Target, the cellulose biosynthesis protein BcsD from Asaia: MISPDFSLFIHSLATELELQAGAEESDALLFSIGKRVAARLPLPHCHTTASFELECNAILALIGWGRIALEYDPQKNILHLYINDHPQVGALGKPVGTWFASFYAGALTAWFAQTGETVTLRHVTAASGNGLAFAVDARD

Starting binder, a nanobody: QVQLQESGGGLVQPGGSLRLSCAASGDISKLWTTGWYRQSPGKQRELVATIIGKRLAYHVYSVKGRFTISRENAKNAWYLQMNSLKPEDTGVYYCHAMDYFSRESWGQGTQVTVSS

The two are predicted to dock like this:
């Protein structure tokens, strides 16, 4: 069985999207795509950060899109969300490997909403090279 | 800022249960976190559990499975159900709230003693 390699197509799509629409519109599109994926792959009922992490990771493992970790810092009162082993784009130049940040923000925002939490995921700098990191902020 | 008042502490045997209540003076719907800390003898105050946002519960490892935090927005209150209590759970329990500007409110504390 031979699977198609979508890398060059995805890189070309990302490049063309940024050229045609600009970075802001590209991020908005990726966010919407993430929300659509979360709608098609809904979470079961989650009441704790541990169950949210577990159930999101079950879905992500099914589709091969990395894994998340939630870490609460009670000193700063910040809920952090880290994503590891996410798909990479950017071996061929721009866009680079963090291009999926807005996709993940869309999907996770929608998954949080499915638990009754309206949040904003603010992209923050990951300490190590392959990860994405967010701070989870309440929207209201 | 809201004013917080704990109730429900007391003396209980190992394996027993207690339910702590935190009553807030105002609308808690604007709080980012609403939770419980404890201070054991000779130790620093530490987080026990908190509700992040409206309903997403976080419990520290040492109490996971034994304690359950819950929140009732209509009553401006949140609770800590403590089951399977151990002597290590002895301490003063404080309710705590933080708004989106990192402004904190603390209760005065309620004593929980787990002893034979």

Residues are numbered sequentially along each chain, without an antibody scheme. The binder's CDR2 lies against target His47 to Thr49, Phe112, Gly116 and Glu117, and also meets target Tyr72 and Leu79. CDR1 and CDR3 reach target Asn77 and the chain end around Ala138, while framework Leu47 covers target Tyr72 and Pro74. All structures and outcomes are computed, and none is confirmed by experiment.

## Variant 1: Leu56Gly

The Leu56Gly variant is predicted to bind far worse than the parent sequence, meaning the best design so far. In CDR2, Leu56 nestles among target Thr48, Thr49, Phe112 and Glu117. Glycine removes that side chain and no reliable pose emerges, suggesting that leucine is a hydrophobic anchor.

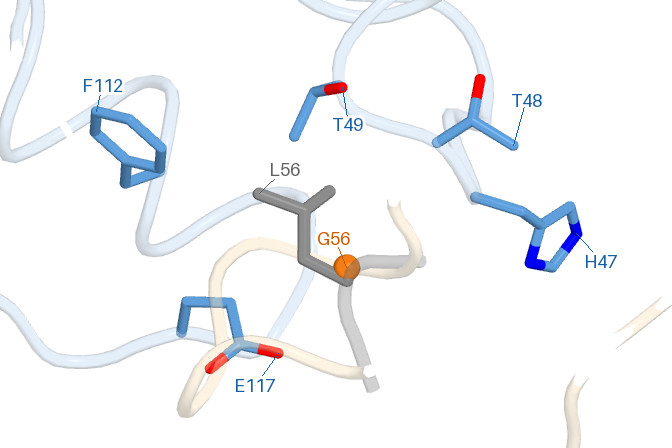
Leu56Gly overlaid on the parent pose, with the old side chain gray, the new residue orange, and target Thr48, Thr49, Phe112 and Glu117 blue. Here and below, any dashes link polar atoms that lie close in one sampled model; the description keeps to bonds found in a majority of the models.

## Variant 2: Arg55Pro

With Arg55Pro in place, the binder is predicted to fall far short of the parent sequence. Arg55 rests against target Gly116 and hydrogen-bonds through its backbone to target Glu117. Proline, which has no amide hydrogen, touches Glu117 but loses the bond. Binder Thr33 also releases target Asn77.

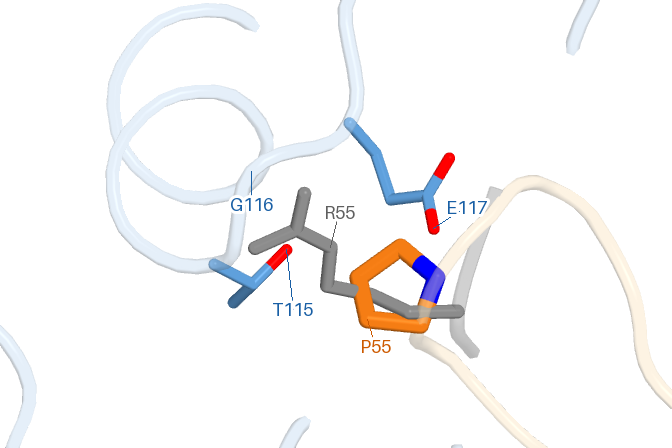
Arg55Pro beside target Thr115, Gly116 and Glu117.

## Variant 3: Tyr58Ser

Tyr58Ser produces looser predicted binding than the parent sequence. The CDR2 tyrosine lies against target Thr49 and Tyr72, whereas serine only grazes Thr49 and is probably too short to cover this surface.

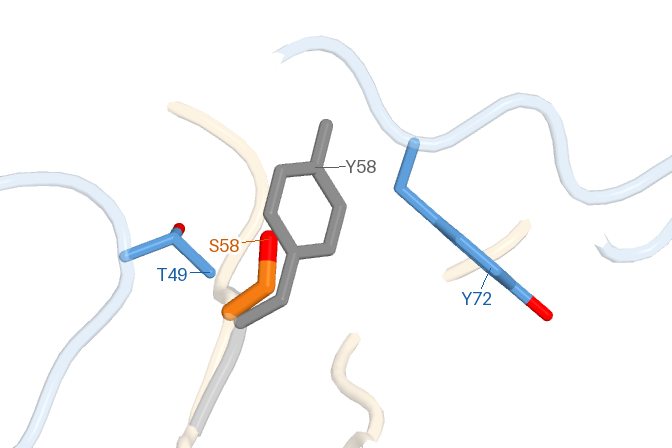
Tyr58Ser beside target Thr49 and Tyr72.

## Variant 4: Tyr58Gln

For the Tyr58Gln variant, modelled binding is worse. Glutamine keeps contact with target Thr49 but not Tyr72, suggesting that length cannot substitute for a ring. Target Asn77 also loses its contacts with binder Thr33 and gains a hydrogen bond from binder Trp32.

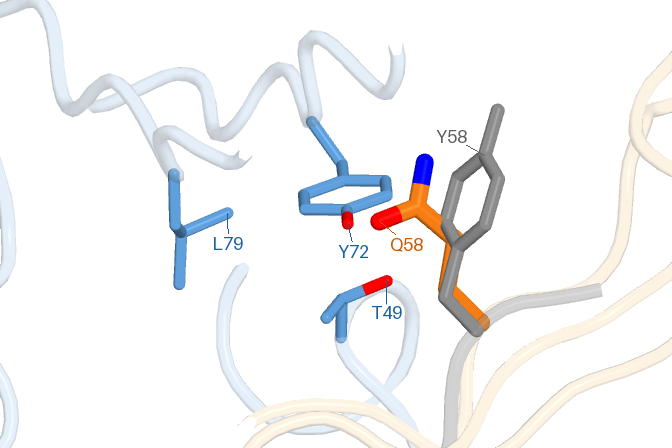
Tyr58Gln beside target Thr49, Tyr72 and Leu79.

## Variant 5: Thr33Trp, Gly53His, Ala57Val

With Thr33Trp, Gly53His and Ala57Val, the binder is expected to underperform the parent sequence. In CDR1, Trp33 keeps target Tyr72 but loses Asn77. In CDR2, His53 gains a backbone hydrogen bond to target Glu117, while Val57 retains its backbone bonds but leaves target Thr48. Binder Ile52 also loses target Tyr72 and Leu79. Crowding is plausible, but no single replacement can be blamed.

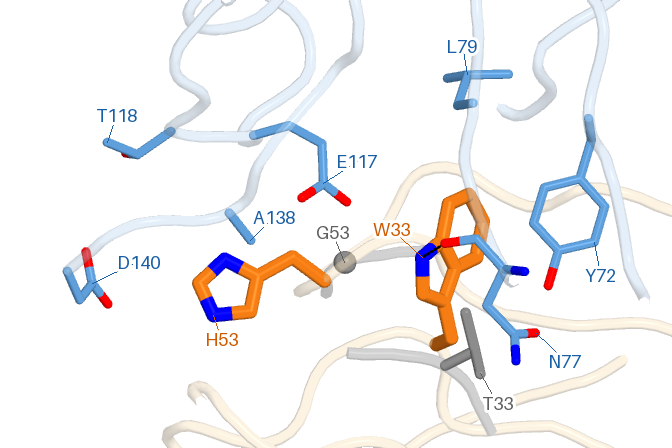
Thr33Trp and Gly53His near target Tyr72, Asn77, Leu79 and Glu117.

## Variant 6: Ile52Glu

Ile52Glu produces much looser predicted binding. The CDR2 isoleucine sits against target Tyr72 and Leu79, and the glutamate variant cannot be placed reliably. Burying a charge on this hydrophobic patch is probably costly.

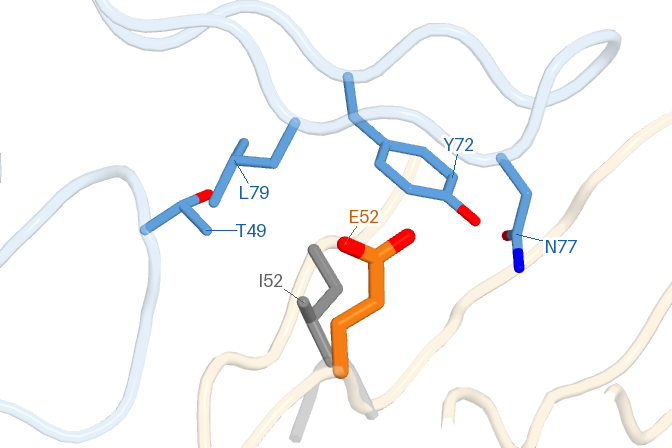
Ile52Glu overlaid on the parent pose, near target Tyr72 and Leu79.

## Variant 7: Arg55Leu

The Arg55Leu variant is predicted to bind worse. Leucine preserves the backbone bond to target Glu117 but gives up target Gly116. Target Asn77 also loses its hydrogen bonds with binder Trp32 and Thr33. The backbone bond alone seems insufficient at this position.

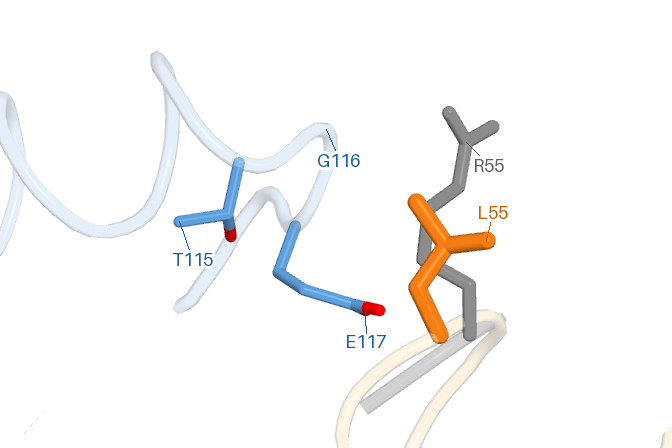
Arg55Leu beside target Thr115, Gly116 and Glu117.

## Variant 8: Thr50Ile, Gly53Arg, Leu56His

With Thr50Ile, Gly53Arg and Leu56His in CDR2, computed binding falls far below that of the parent sequence. Beforehand, Thr50 contacts target Tyr72 and Gly53 skims target Glu117; afterward, no dependable pose is found. A polar ring in Leu56's niche could be responsible, though its effect is not isolated.

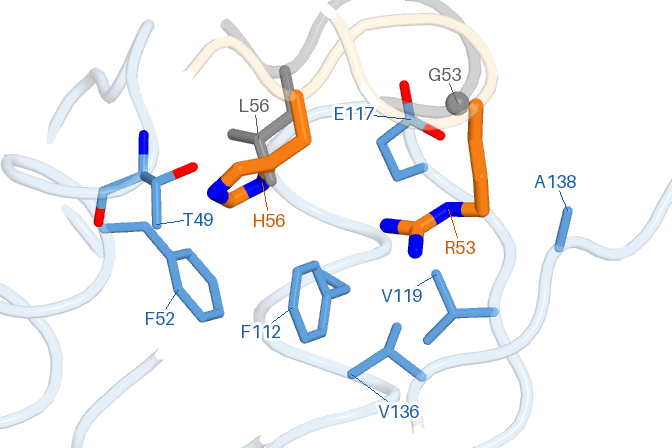
Leu56His and Gly53Arg near target Thr49, Phe112, Glu117 and Val136.

## Variant 9: Ile52Phe

Ile52Phe produces tighter predicted binding and is carried forward. Phenylalanine keeps target Tyr72 and Leu79 and also reaches Thr49, probably filling the hydrophobic patch more fully. The gain comes even though binder Trp32 and Thr33 lose their hydrogen bonds with target Asn77.

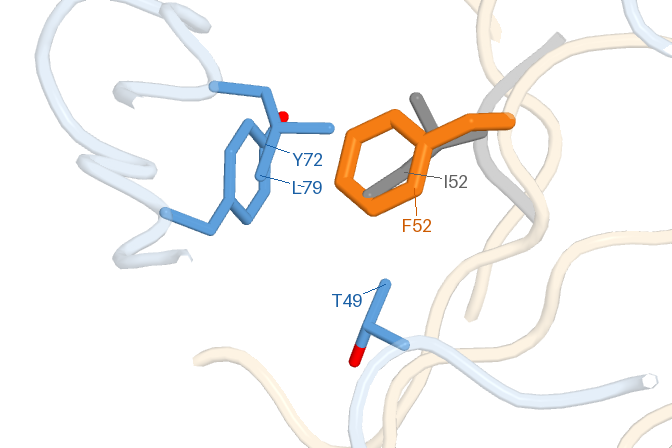
Ile52Phe beside target Thr49, Tyr72 and Leu79.

## Variant 10: Arg55Leu

For Arg55Leu on the new parent sequence, predicted binding is far worse. Both residues make the same backbone hydrogen bond to target Glu117, so the contacts do not explain the loss. Longer-range attraction between arginine and that glutamate is one possibility.

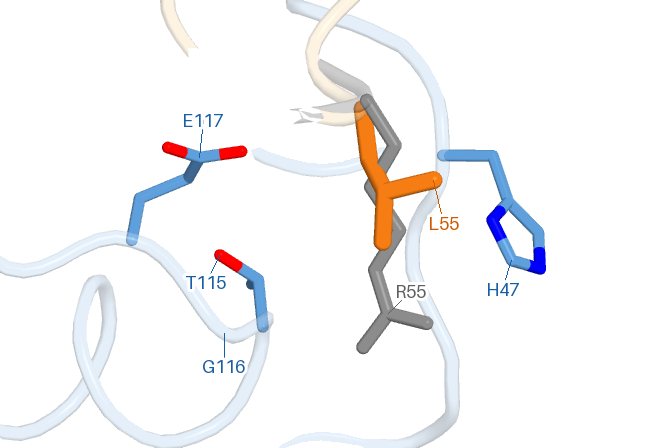
Arg55Leu near target His47, Thr115, Gly116 and Glu117.

## Variant 11: Gly53Ala, Arg55Ile, Tyr100Pro

With Gly53Ala, Arg55Ile and Tyr100Pro, the binder is expected to trail the parent sequence by a wide margin. Ala53 still only brushes target Glu117, and Ile55 keeps the backbone bond while adding contact with target Gly116. In CDR3, Pro100 loses tyrosine's contact with target Ala138. The missing ring and charge may both contribute.

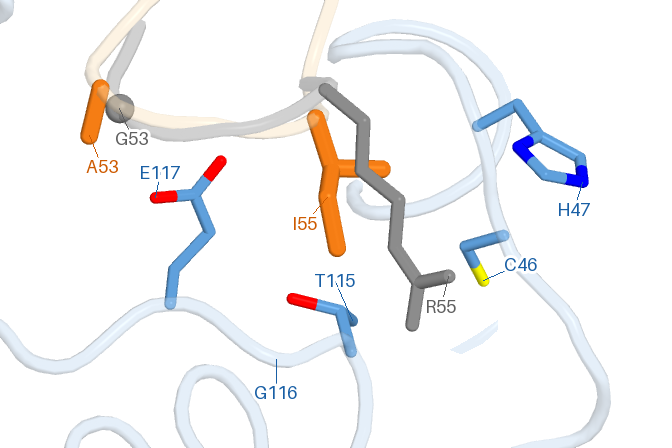
Arg55Ile and Gly53Ala near target His47, Gly116 and Glu117.

## Variant 12: Leu56Trp

Leu56Trp produces much looser computed binding, with no trustworthy pose. Tryptophan is hydrophobic but probably too bulky for leucine's space between target Thr49 and Phe112. Together with the glycine result, this suggests a close size requirement.

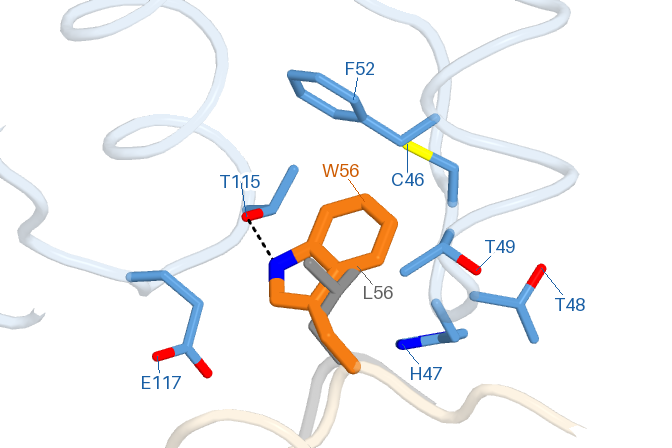
Leu56Trp near target His47, Thr48, Thr49 and Glu117.

## Variant 13: Lys54Arg

The Lys54Arg variant is predicted to bind about as well as the parent sequence, which is retained. Either CDR2 residue bonds to target Glu117 through its backbone, and the positive charge is conserved.

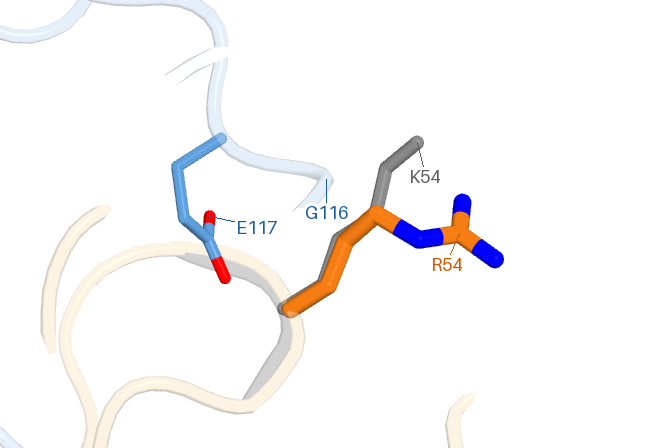
Lys54Arg beside target Gly116 and Glu117.

## Variant 14: Phe52Arg, Leu56Met, Tyr100Lys

With Phe52Arg, Leu56Met and Tyr100Lys, the binder is predicted to underperform greatly. Arg52 trades packing against target Thr49 and Leu79 for hydrogen bonds to target Asn77 and the Val136 backbone. Met56 keeps leucine's contacts and adds the target's Phe52 and Thr115. Binder Lys100 and Trp32 both lose target Ala138. Lost aromatic packing may outweigh the additions, but the replacements cannot be judged separately.

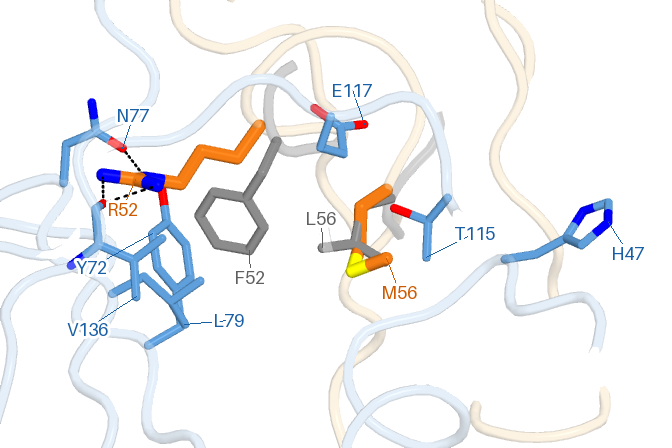
Leu56Met and Phe52Arg near target Tyr72, Asn77, Thr115 and Val136.

## Variant 15: Trp32Arg

Trp32Arg produces tighter predicted binding and joins the parent sequence. The CDR1 tryptophan lies on target Val119, Val136 and Ala138; arginine keeps Ala138 and hydrogen-bonds to the target Lys76 backbone. Binder Phe52 exchanges target Thr49 for Ile78 and Val136, and framework Tyr37 bonds to the target Pro74 backbone. Removing the bulky indole may let the interface settle.

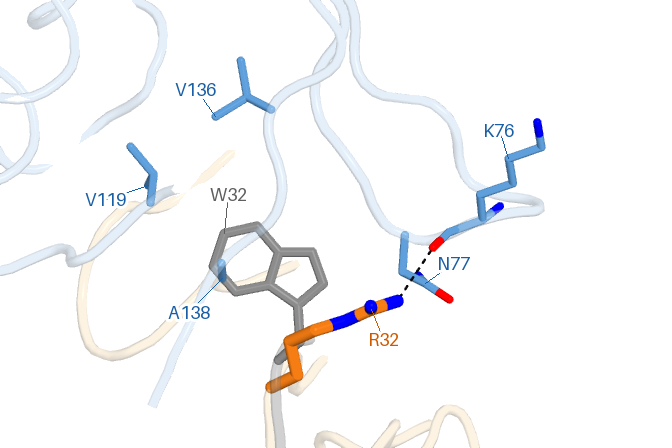
Trp32Arg near target Lys76, Val119, Val136 and Ala138.

## Variant 16: Tyr58His, Met98Asp, Ser102Arg

For the variant with Tyr58His, Met98Asp and Ser102Arg, modelled binding is better, and all three are kept. His58 preserves ring contacts with target Thr49 and Tyr72 and adds a hydrogen bond to Thr49. In CDR3, Asp98 largely gives up methionine's contact with target Asn77. Where Ser102 has no lasting contact, Arg102 bonds to the target Lys76 backbone and forms a salt bridge with target Asp137.

Binder Arg32 also pairs with Asp137, and leaves target Ala138 for Asn77. Charge pairing plausibly helps, although the credit belongs to the set.

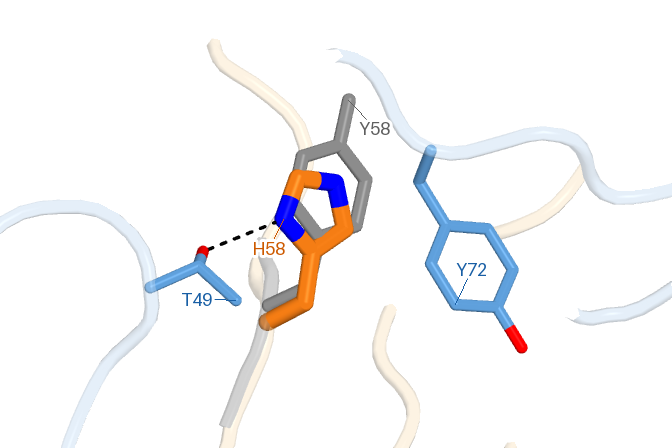
Tyr58His beside target Thr49 and Tyr72.

## Variant 17: Tyr100His

With Tyr100His in place, the binder is predicted to roughly match the parent sequence, so tyrosine stays. Histidine loses target Ala138 but still lies against Arg139 and Asp140, suggesting that a smaller ring suffices.

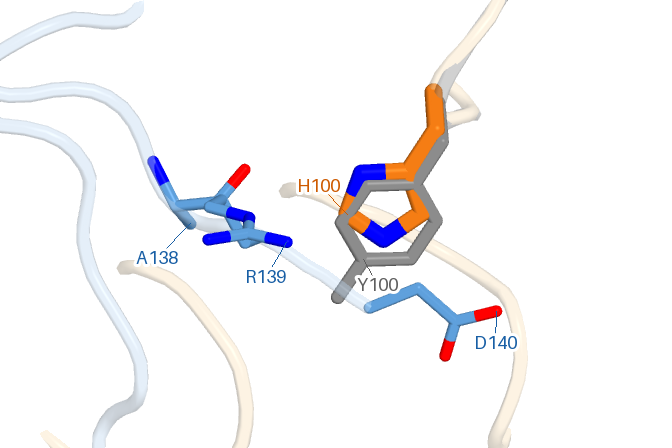
Tyr100His beside target Ala138, Arg139 and Asp140.

## Final design and target preferences

The best design carries Trp32Arg, Ile52Phe, Tyr58His, Met98Asp and Ser102Arg. Its interface is confidently modelled, and its predicted binding is far better than that of the starting nanobody.

Final sequence: QVQLQESGGGLVQPGGSLRLSCAASGDISKLRTTGWYRQSPGKQRELVATIFGKRLAHHVYSVKGRFTISRENAKNAWYLQMNSLKPEDTGVYYCHADDYFRRESWGQGTQVTVSS

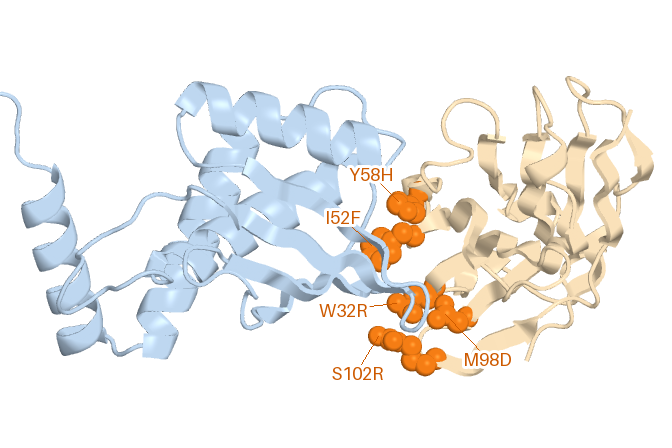
The final complex, with the target pale blue, the binder pale orange and the replaced side chains as orange spheres.

The predictions favor a CDR2 whose backbone, from positions 54 to 57, hydrogen-bonds to target Glu117, His47 and Thr49. They favor leucine at 56 against target Phe112, arginine at 55 for reasons the contacts leave unclear, and phenylalanine at 52 against target Ile78, Leu79 and Val136. Tyrosine or histidine suits binder position 58, beside target Thr49 and Tyr72, and position 100, at the target's chain end. Arginine is favored at binder position 32 and, as part of a combined change, at 102; both reach target Asp137 and the Lys76 backbone.

The predictions disfavor glycine or tryptophan at binder position 56, charge at 52, proline or leucine at 55, and serine or glutamine at 58. Overall, they favor closely fitted hydrophobic side chains and intact backbone bonds, with positive charges within reach of target Asp137.